# Side-chain replacements in a minibinder against a RelE/ParE family toxin

The target was a type II toxin-antitoxin system RelE/ParE family toxin from Bacteroidota.

Target sequence: MGAYKISKECEIDISEIYEYGIEKFGLKQAQEYLIGLHNLFQTLTENSGIGTDASEFYLTLKRFVYKSHMVFYLQSESGIFIVRTLSQKYGLRTSFDIIISKK

Starting binder sequence: DEFLELFDAEFFRALIDGSSPAGRASLRLLMLLMIRVVMRRLRRAGRPGSQALVRLYEEYRQYFEQNPDAEPTRESIEEFVRRIAEAVRAQ

Here is the predicted structure of the unmutated complex.
């Protein structure tokens, strides 16, 4: 059974989301958001086709909107690889230069 | 230490209870995220980076890479939280 993995860059993305959530909304709300992301990643592992095409940034990339963020992922042989989780406020082209270097 | 309040064993246990079997293996990545959060918050508070925390992060990362089917347990979560507390105090 496949599982999700996350990139080092996405670890930073999620840590920033969590810390911001703690600061602005408190620990409980930040924990709930993180549980929601985990649940989404599990869903994407089982139903990777529910995301929309994001190949304009990288071949075979998909995306899925979760609340105020956009989850970018690739299918892999062992499951799903979460590349980035980005606020919709940032420029997406610059954010994906790191994906190319990781591959 | 106020940074240790971020590590809540009950939070991780709730994640385990709500996870599918495949999802439990992926919880190891959230454990790694929590170490990163501690390191960042200590840095922002003006405390120098801890080699103990860096080594702990790499130890868990290597362990999880070598053991892709390992599932967190209540015991391993409690040990995880304890080791973070020790690494924070070692600064």
């Amino acid at each position: 059974m496949g599982a999700y993995k996350i990139s080092k860059e996405c670890e930073i993305d999620i840590s920033e989301i969590y810390e911001y959530g703690i600061e602005k909304f408190g620990l409980k709300q930040a924990q709930e958001y993180l549980i929601g992301l985990h649940n989404l990643f599990q869903t994407l592992t089982e139903n990777s086709g529910i995301g929309t095409d994001a190949s304009e940034f990288y071949l075979t990339l998909k995306r899925f909107v979760y609340k105020s963020h956009m989850v970018f992922y690739l299918q892999s042989e062992s499951g799903i690889f979460i590349v980035r989780t980005l606020s919709q406020k940032y420029g997406l082209r610059t954010s994906f230069d790191i994906i190319i270097s990781k591959k | 230490d106020e940074f240790l309040e971020l590590f809540d064993a009950e939070f991780f246990r709730a994640l385990i209870d709500g996870s599918s079997p495949a999802g439990r293996a992926s919880l190891r990545l959230l454990m790694l995220l929590m170490i990163r959060v501690v390191m960042r918050r200590l840095r922002r508070a003006g405390r120098p980076g801890s080699q103990a925390l860096v080594r702990l992060y790499e130890e868990y990362r290597q362990y999880f890479e070598q053991n892709p089917d390992a599932e967190p347990t209540r015991e391993s979560i409690e040990e995880f939280v304890r080791r973070i507390a020790e690494a924070v105090r070692a600064q």

All structures and effects reported here were predicted by computation rather than measured, and real binding may differ.

Variant 1. R61E ranked about level with the starting sequence and was not kept. R61, in the binder's fourth helix, had formed a salt bridge with target E11 while lying against the like-charged K8. Glutamate paired with K8 instead, so one ion pair apparently stood in for another.

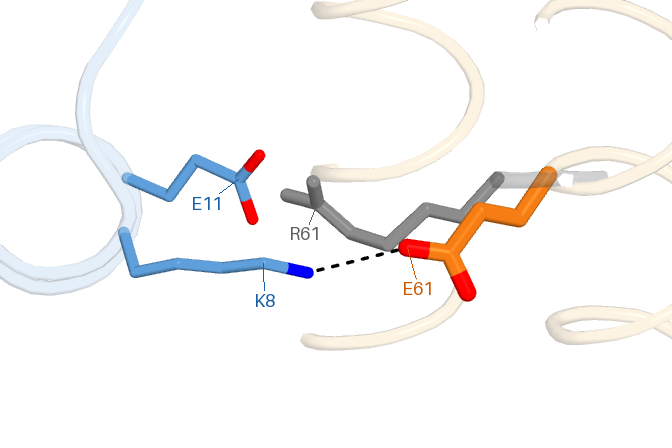
R61E beside target K8 and E11, with the old side chain in gray, the new one in orange and target residues in blue. Throughout, dashed lines are the polar contacts of just the one model drawn; a bond that most other predictions lack is treated as absent in the text.

Variant 2. L33F/R61H also left the ranking essentially unchanged, and the parent sequence was retained. In the binder's third helix, phenylalanine kept the leucine's contacts with target I14 and S15 and reached Y18 and L34 as well. H61 made no lasting contact, so better packing may have offset the lost salt bridge, or neither mattered much.

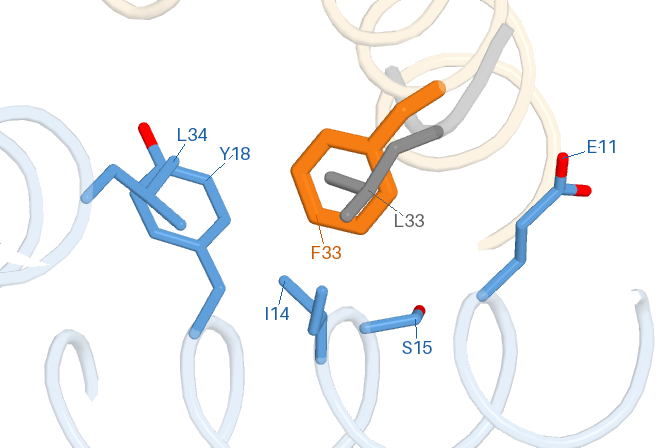
L33F with target E11, I14, S15, Y18 and L34.

Variant 3. F11L/R36G/R40E ranked lower and was dropped. No reliable binding mode was found for it. In the parent sequence, F11 of the second helix lay against target Q31, L34 and I35. In the third helix, R36 grazed the target, and R40 bonded to target S15 and E19. Reduced packing, a helix-weakening glycine and an acid facing E19 were all plausible causes.

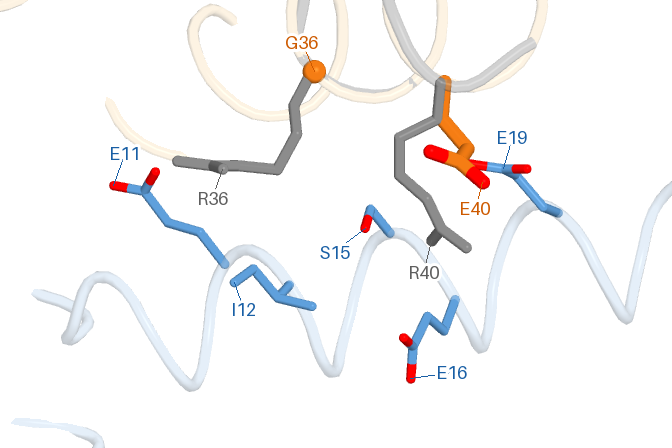
R40E and R36G, laid onto the earlier design's pose, with target E11, I12, S15, E16 and E19.

Variant 4. L29A/L33I ranked higher and became the parent sequence. Alanine only brushed target I6, on which L29 had rested, while isoleucine added target E11 to the contacts with I14 and S15. Elsewhere, binder A22 met target G2, M34 met target L34, and R41 paired with target E23. The third helix may have seated more closely, although neither replacement could be credited alone.

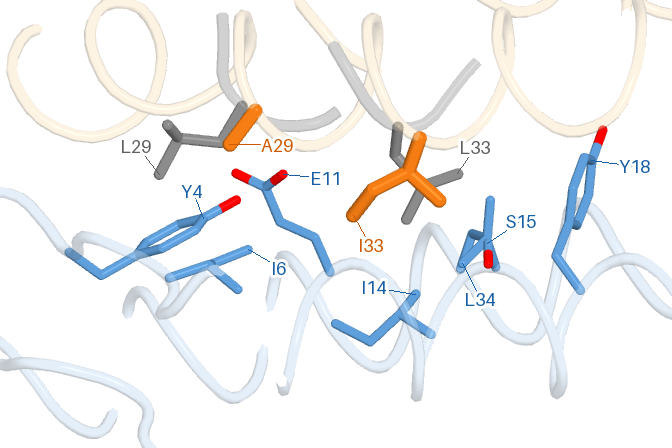
L33I and L29A with target Y4, I6, E11, I14, S15, Y18 and L34.

Variant 5. With A22L, predicted binding was about the same, and the replacement was not adopted. A22, early in the third helix, had sat against target G2 and A3. The binder shifted, leaving leucine in faint contact with target I35, H38 and N39. Binder L15 and S19 lost hold of target H38, but new contacts with target Y4, L34 and E11 perhaps compensated.

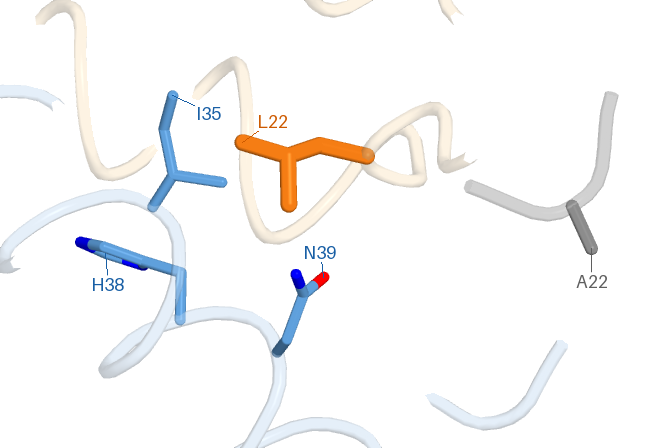
A22L, with the old binder laid onto the new pose, near target I35, H38 and N39.

Variant 6. I33N weakened predicted binding, so isoleucine stayed. Asparagine still touched target I14 and S15, and it formed hydrogen bonds to S15 and the backbone of E11. Those bonds probably did not repay the cost of removing water from an amide and giving up nonpolar packing. The salt bridge from binder R41 to target E23 also disappeared.

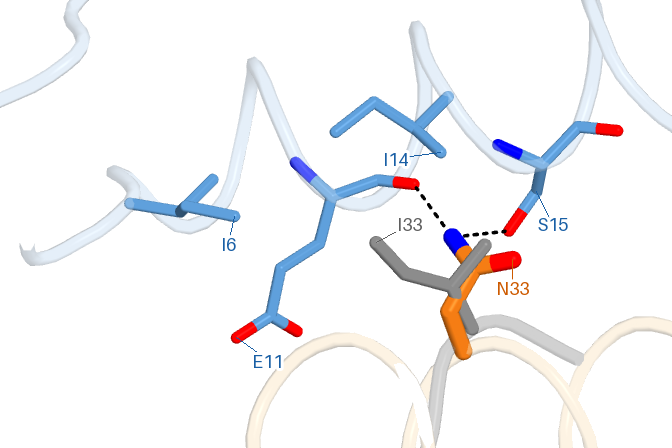
I33N with target I6, E11, I14 and S15.

Variant 7. E5A/A22V/R36E ranked worse and was set aside. Position 5, in the first helix, hardly reached the target with either side chain, and V22 extended the alanine's contacts to target M1 and T45. R36, which by then formed a salt bridge with target E11, gave way to an acid beside that same glutamate. Repulsion was the likeliest explanation, though it was not tested separately.

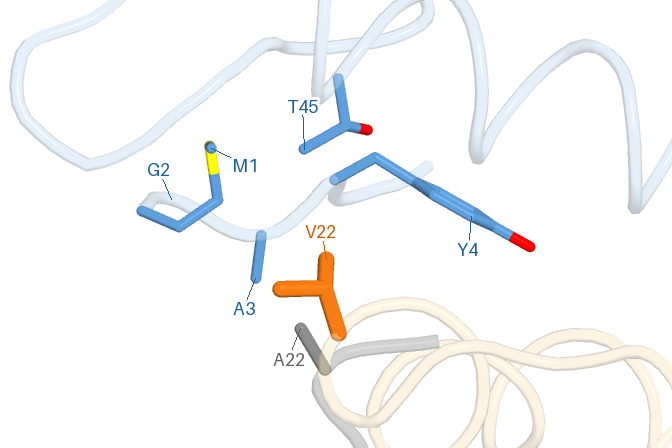
A22V with target M1, G2, A3, Y4 and T45.

Variant 8. R44S made no appreciable difference to the ranking and was not carried forward. Late in the third helix, arginine had paired with target E19 and E23, whereas serine had no consistent partner. These ion pairs seemed to contribute little, as is common where water competes for the charges.

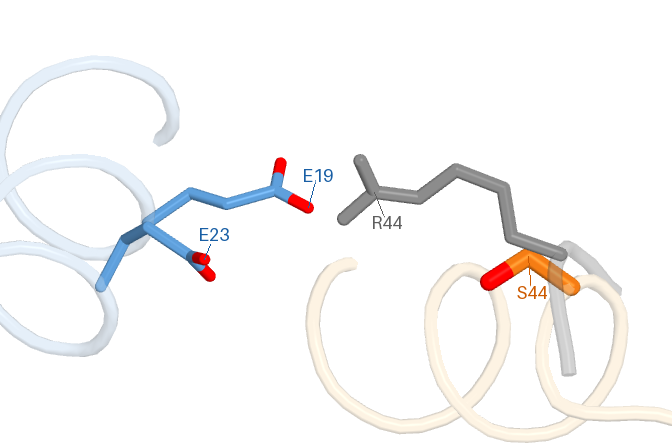
R44S with target E19 and E23.

Variant 9. R41Y ranked alongside the parent sequence, which stayed in place. R41, a helical turn before R44, had also paired with target E19 and E23. Tyrosine instead lay against E19 and I22 and hydrogen-bonded to the E19 backbone, apparently an even exchange.

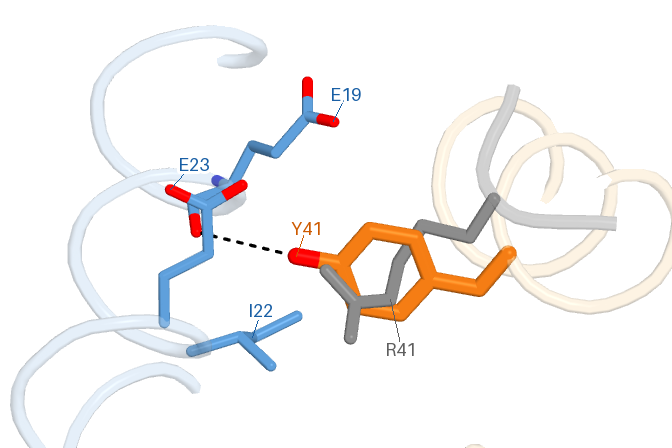
R41Y with target E19, I22 and E23.

Variant 10. S26G strengthened predicted binding and was adopted. This third-helix serine had rested on target Y4 and hydrogen-bonded to its backbone, while glycine made only slight contact. Binder A22 exchanged target G2 and A3 for T45, S20 gained a hydrogen bond to target E46, and L32 reached target E11. Removing the side chain may have let the helix settle more favorably against the target strand.

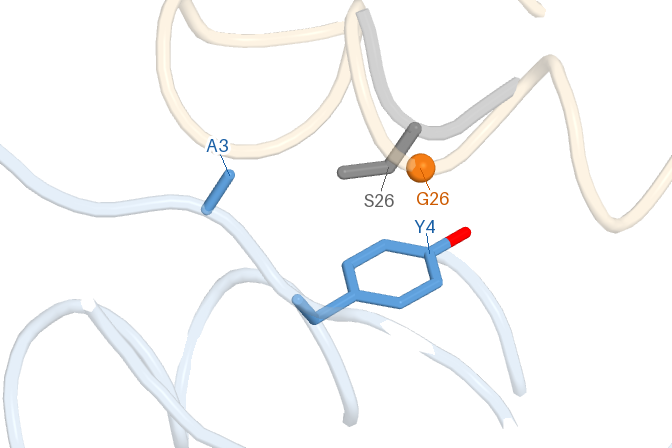
S26G with target A3 and Y4.

Variant 11. For A29S/L30I the ranking hardly moved, and neither replacement was kept. Serine touched target I6, as alanine by then did, and position 30 switched from target H38 to L34. Gains at target E19 and E23 came with losses at Y18, E16 and E11, suggesting that contacts were merely redistributed.

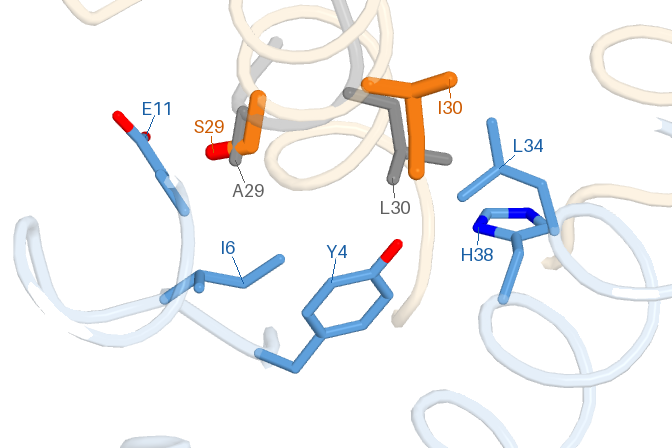
L30I and A29S with target Y4, I6, E11, L34 and H38.

Variant 12. R40P/R41Y/R61Q ranked much like the parent sequence and did not replace it. P40 gave up the arginine's contacts with target S15 and E16, and Q61 lost the salt bridge to target E11. Y41 hydrogen-bonded to target E23, where arginine had leaned on E19. New backbone hydrogen bonds from binder G18 and A22 to target Q42 and Y4 may have compensated, even though proline usually disrupts a helix.

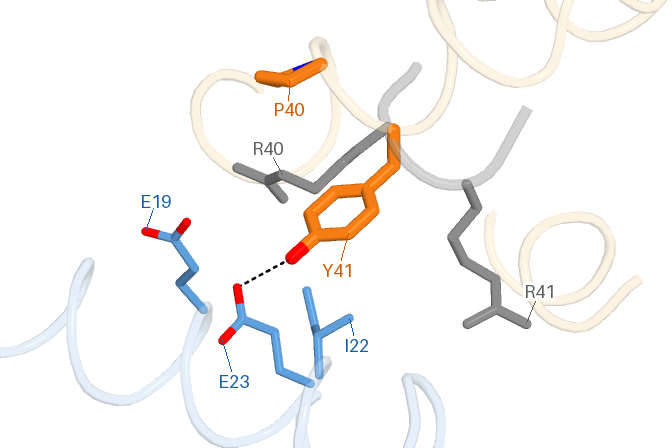
R41Y and R40P, with the old binder laid onto the new pose, near target E19, I22 and E23.

Variant 13. G26M ranked far lower and was discarded. Where glycine had just grazed target Y4, methionine pressed against Y4, H38 and F41, and binder S20 lost its hydrogen bonds to target Q42 and E46. The long side chain probably propped the neighboring loop away from the target. Together with S26G, this suggested a site that favored minimal bulk.

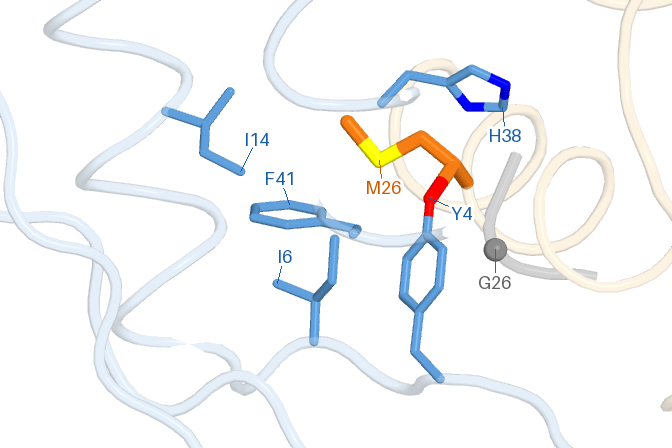
G26M with target Y4, I6, I14, H38 and F41.

Variant 14. Predicted binding was much weaker for A22H/A25I/I33Y, which was not kept. All three replacements enlarged third-helix residues: A22 had rested on target T45, A25 had brushed target A3, and I33 had fitted against target E11, I14 and S15. Crowding was possible, but without a dependable pose the contacts could not identify the cause.

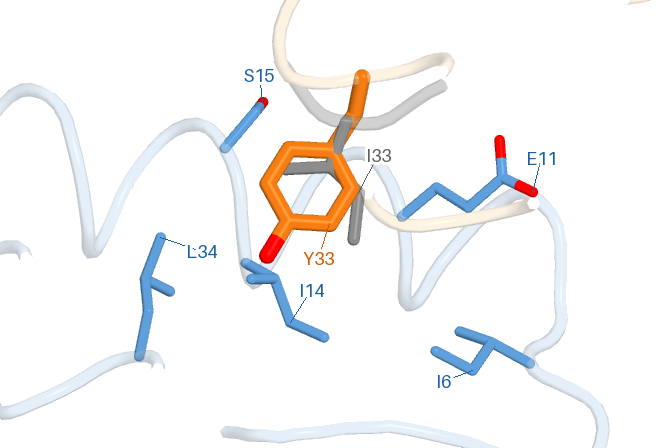
I33Y with target I6, E11, I14, S15 and L34.

Variant 15. S19R ranked worse, and serine was retained. In the loop before the third helix, S19 had hydrogen-bonded to target H38, whereas arginine bonded to N39. Binder L15 also lost H38, and S20 lost its bonds to target Q42. The short serine seemed to position the loop in a way that arginine could not.

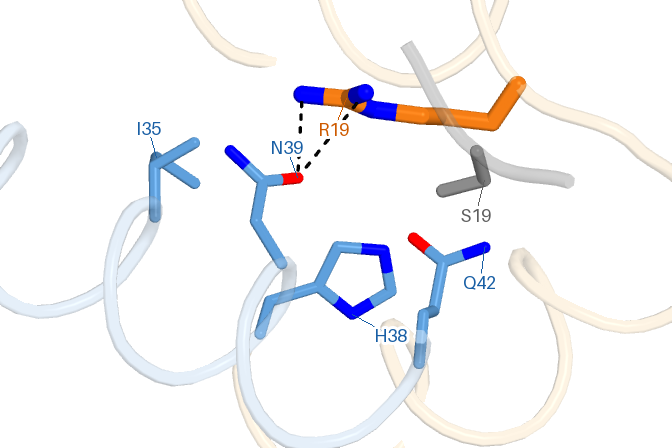
S19R with target I35, H38, N39 and Q42.

Variant 16. A25I on its own ranked better and gave the next parent sequence. Isoleucine packed against target A3, which alanine had scarcely reached, and binder Y57 settled against target E11. The added nonpolar contact evidently outweighed losses at target E46, T45 and L34. This result pointed to H22, Y33 or the combination as the difficulty in variant 14.

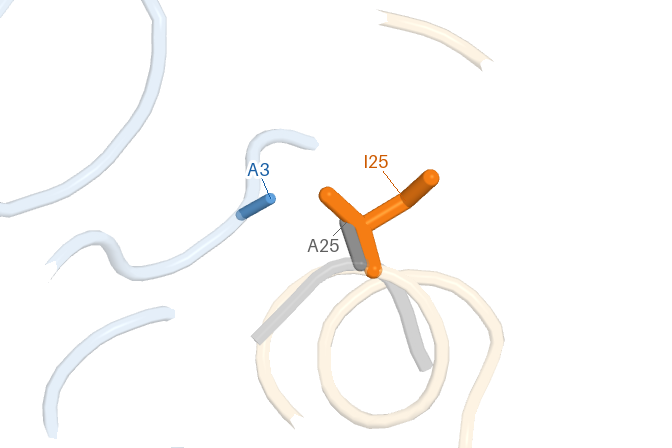
A25I with target A3.

Variant 17. A14R/R41L/R44K gave stronger predicted binding and was kept. A14, in the second helix, had lacked a regular partner, but arginine formed a salt bridge with target E32 and lay against I35. L41 packed on target E19, which R41 had by then only grazed, and K44 paired with target E23 instead of E19. Binder G18 also gained a backbone hydrogen bond to target Q42. Earlier changes at 41 and 44 had been neutral, making R14 a plausible but unproven source of the gain.

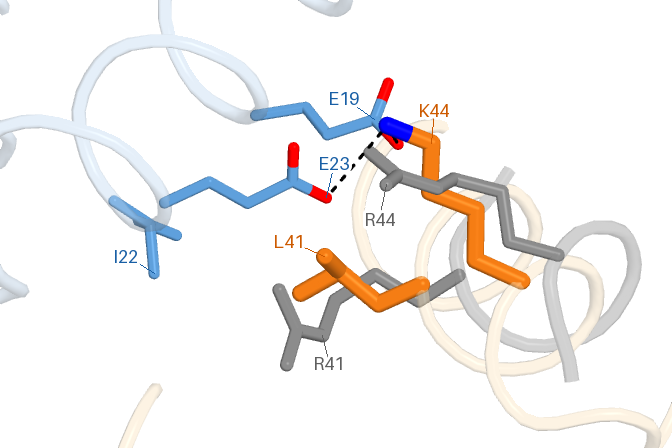
R44K and R41L with target E19, I22 and E23.

Variant 17 was the best design overall. It carried A14R/A25I/S26G/L29A/L33I/R41L/R44K and ranked far higher than the starting sequence, with a confidently predicted interface.

Final binder sequence: DEFLELFDAEFFRRLIDGSSPAGRIGLRALMLIMIRVVMRLLRKAGRPGSQALVRLYEEYRQYFEQNPDAEPTRESIEEFVRRIAEAVRAQ

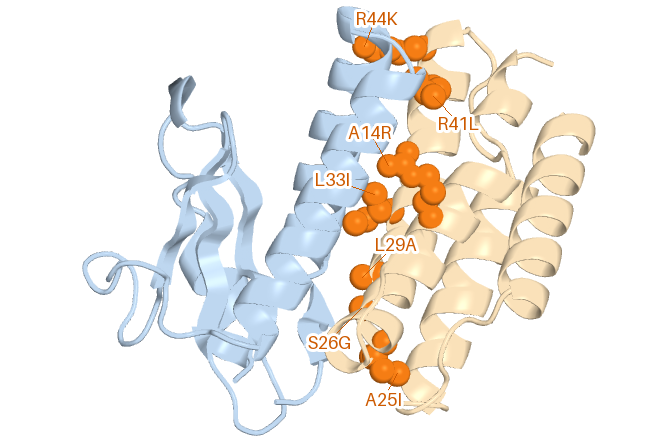
The final complex, with the target in pale blue, the binder in pale orange and side chains that differ from the start as orange spheres.

Against this target, the predictions favored a closely fitted third helix. They preferred isoleucine at binder position 25 against target A3, and glycine at 26, whose backbone hydrogen-bonded to target Y4 in the final design. A small residue at 29 over target I6 worked together with a nonpolar isoleucine at 33 against target E11, I14 and S15. Binder F11, L15, L27, L30, M34 and V37 supplied further packing on target I35, H38 and Y18, although none was tested alone. In the loop, the favored arrangement had short polar side chains, with S19 bonding to target H38 and S20 to target Q42 and E46.

Basic residues at binder positions 14, 36, 40 and 44 complemented target E32, E11, E16, E19 and E23, although the charges at 40, 41, 44 and 61 could be removed in some variants without a net penalty. The predictions argued most strongly against bulk at 26, and also against asparagine at 33 and arginine at 19. On evidence from combined replacements only, they discouraged acids at 36 or 40 and the pairing of histidine at 22 with tyrosine at 33.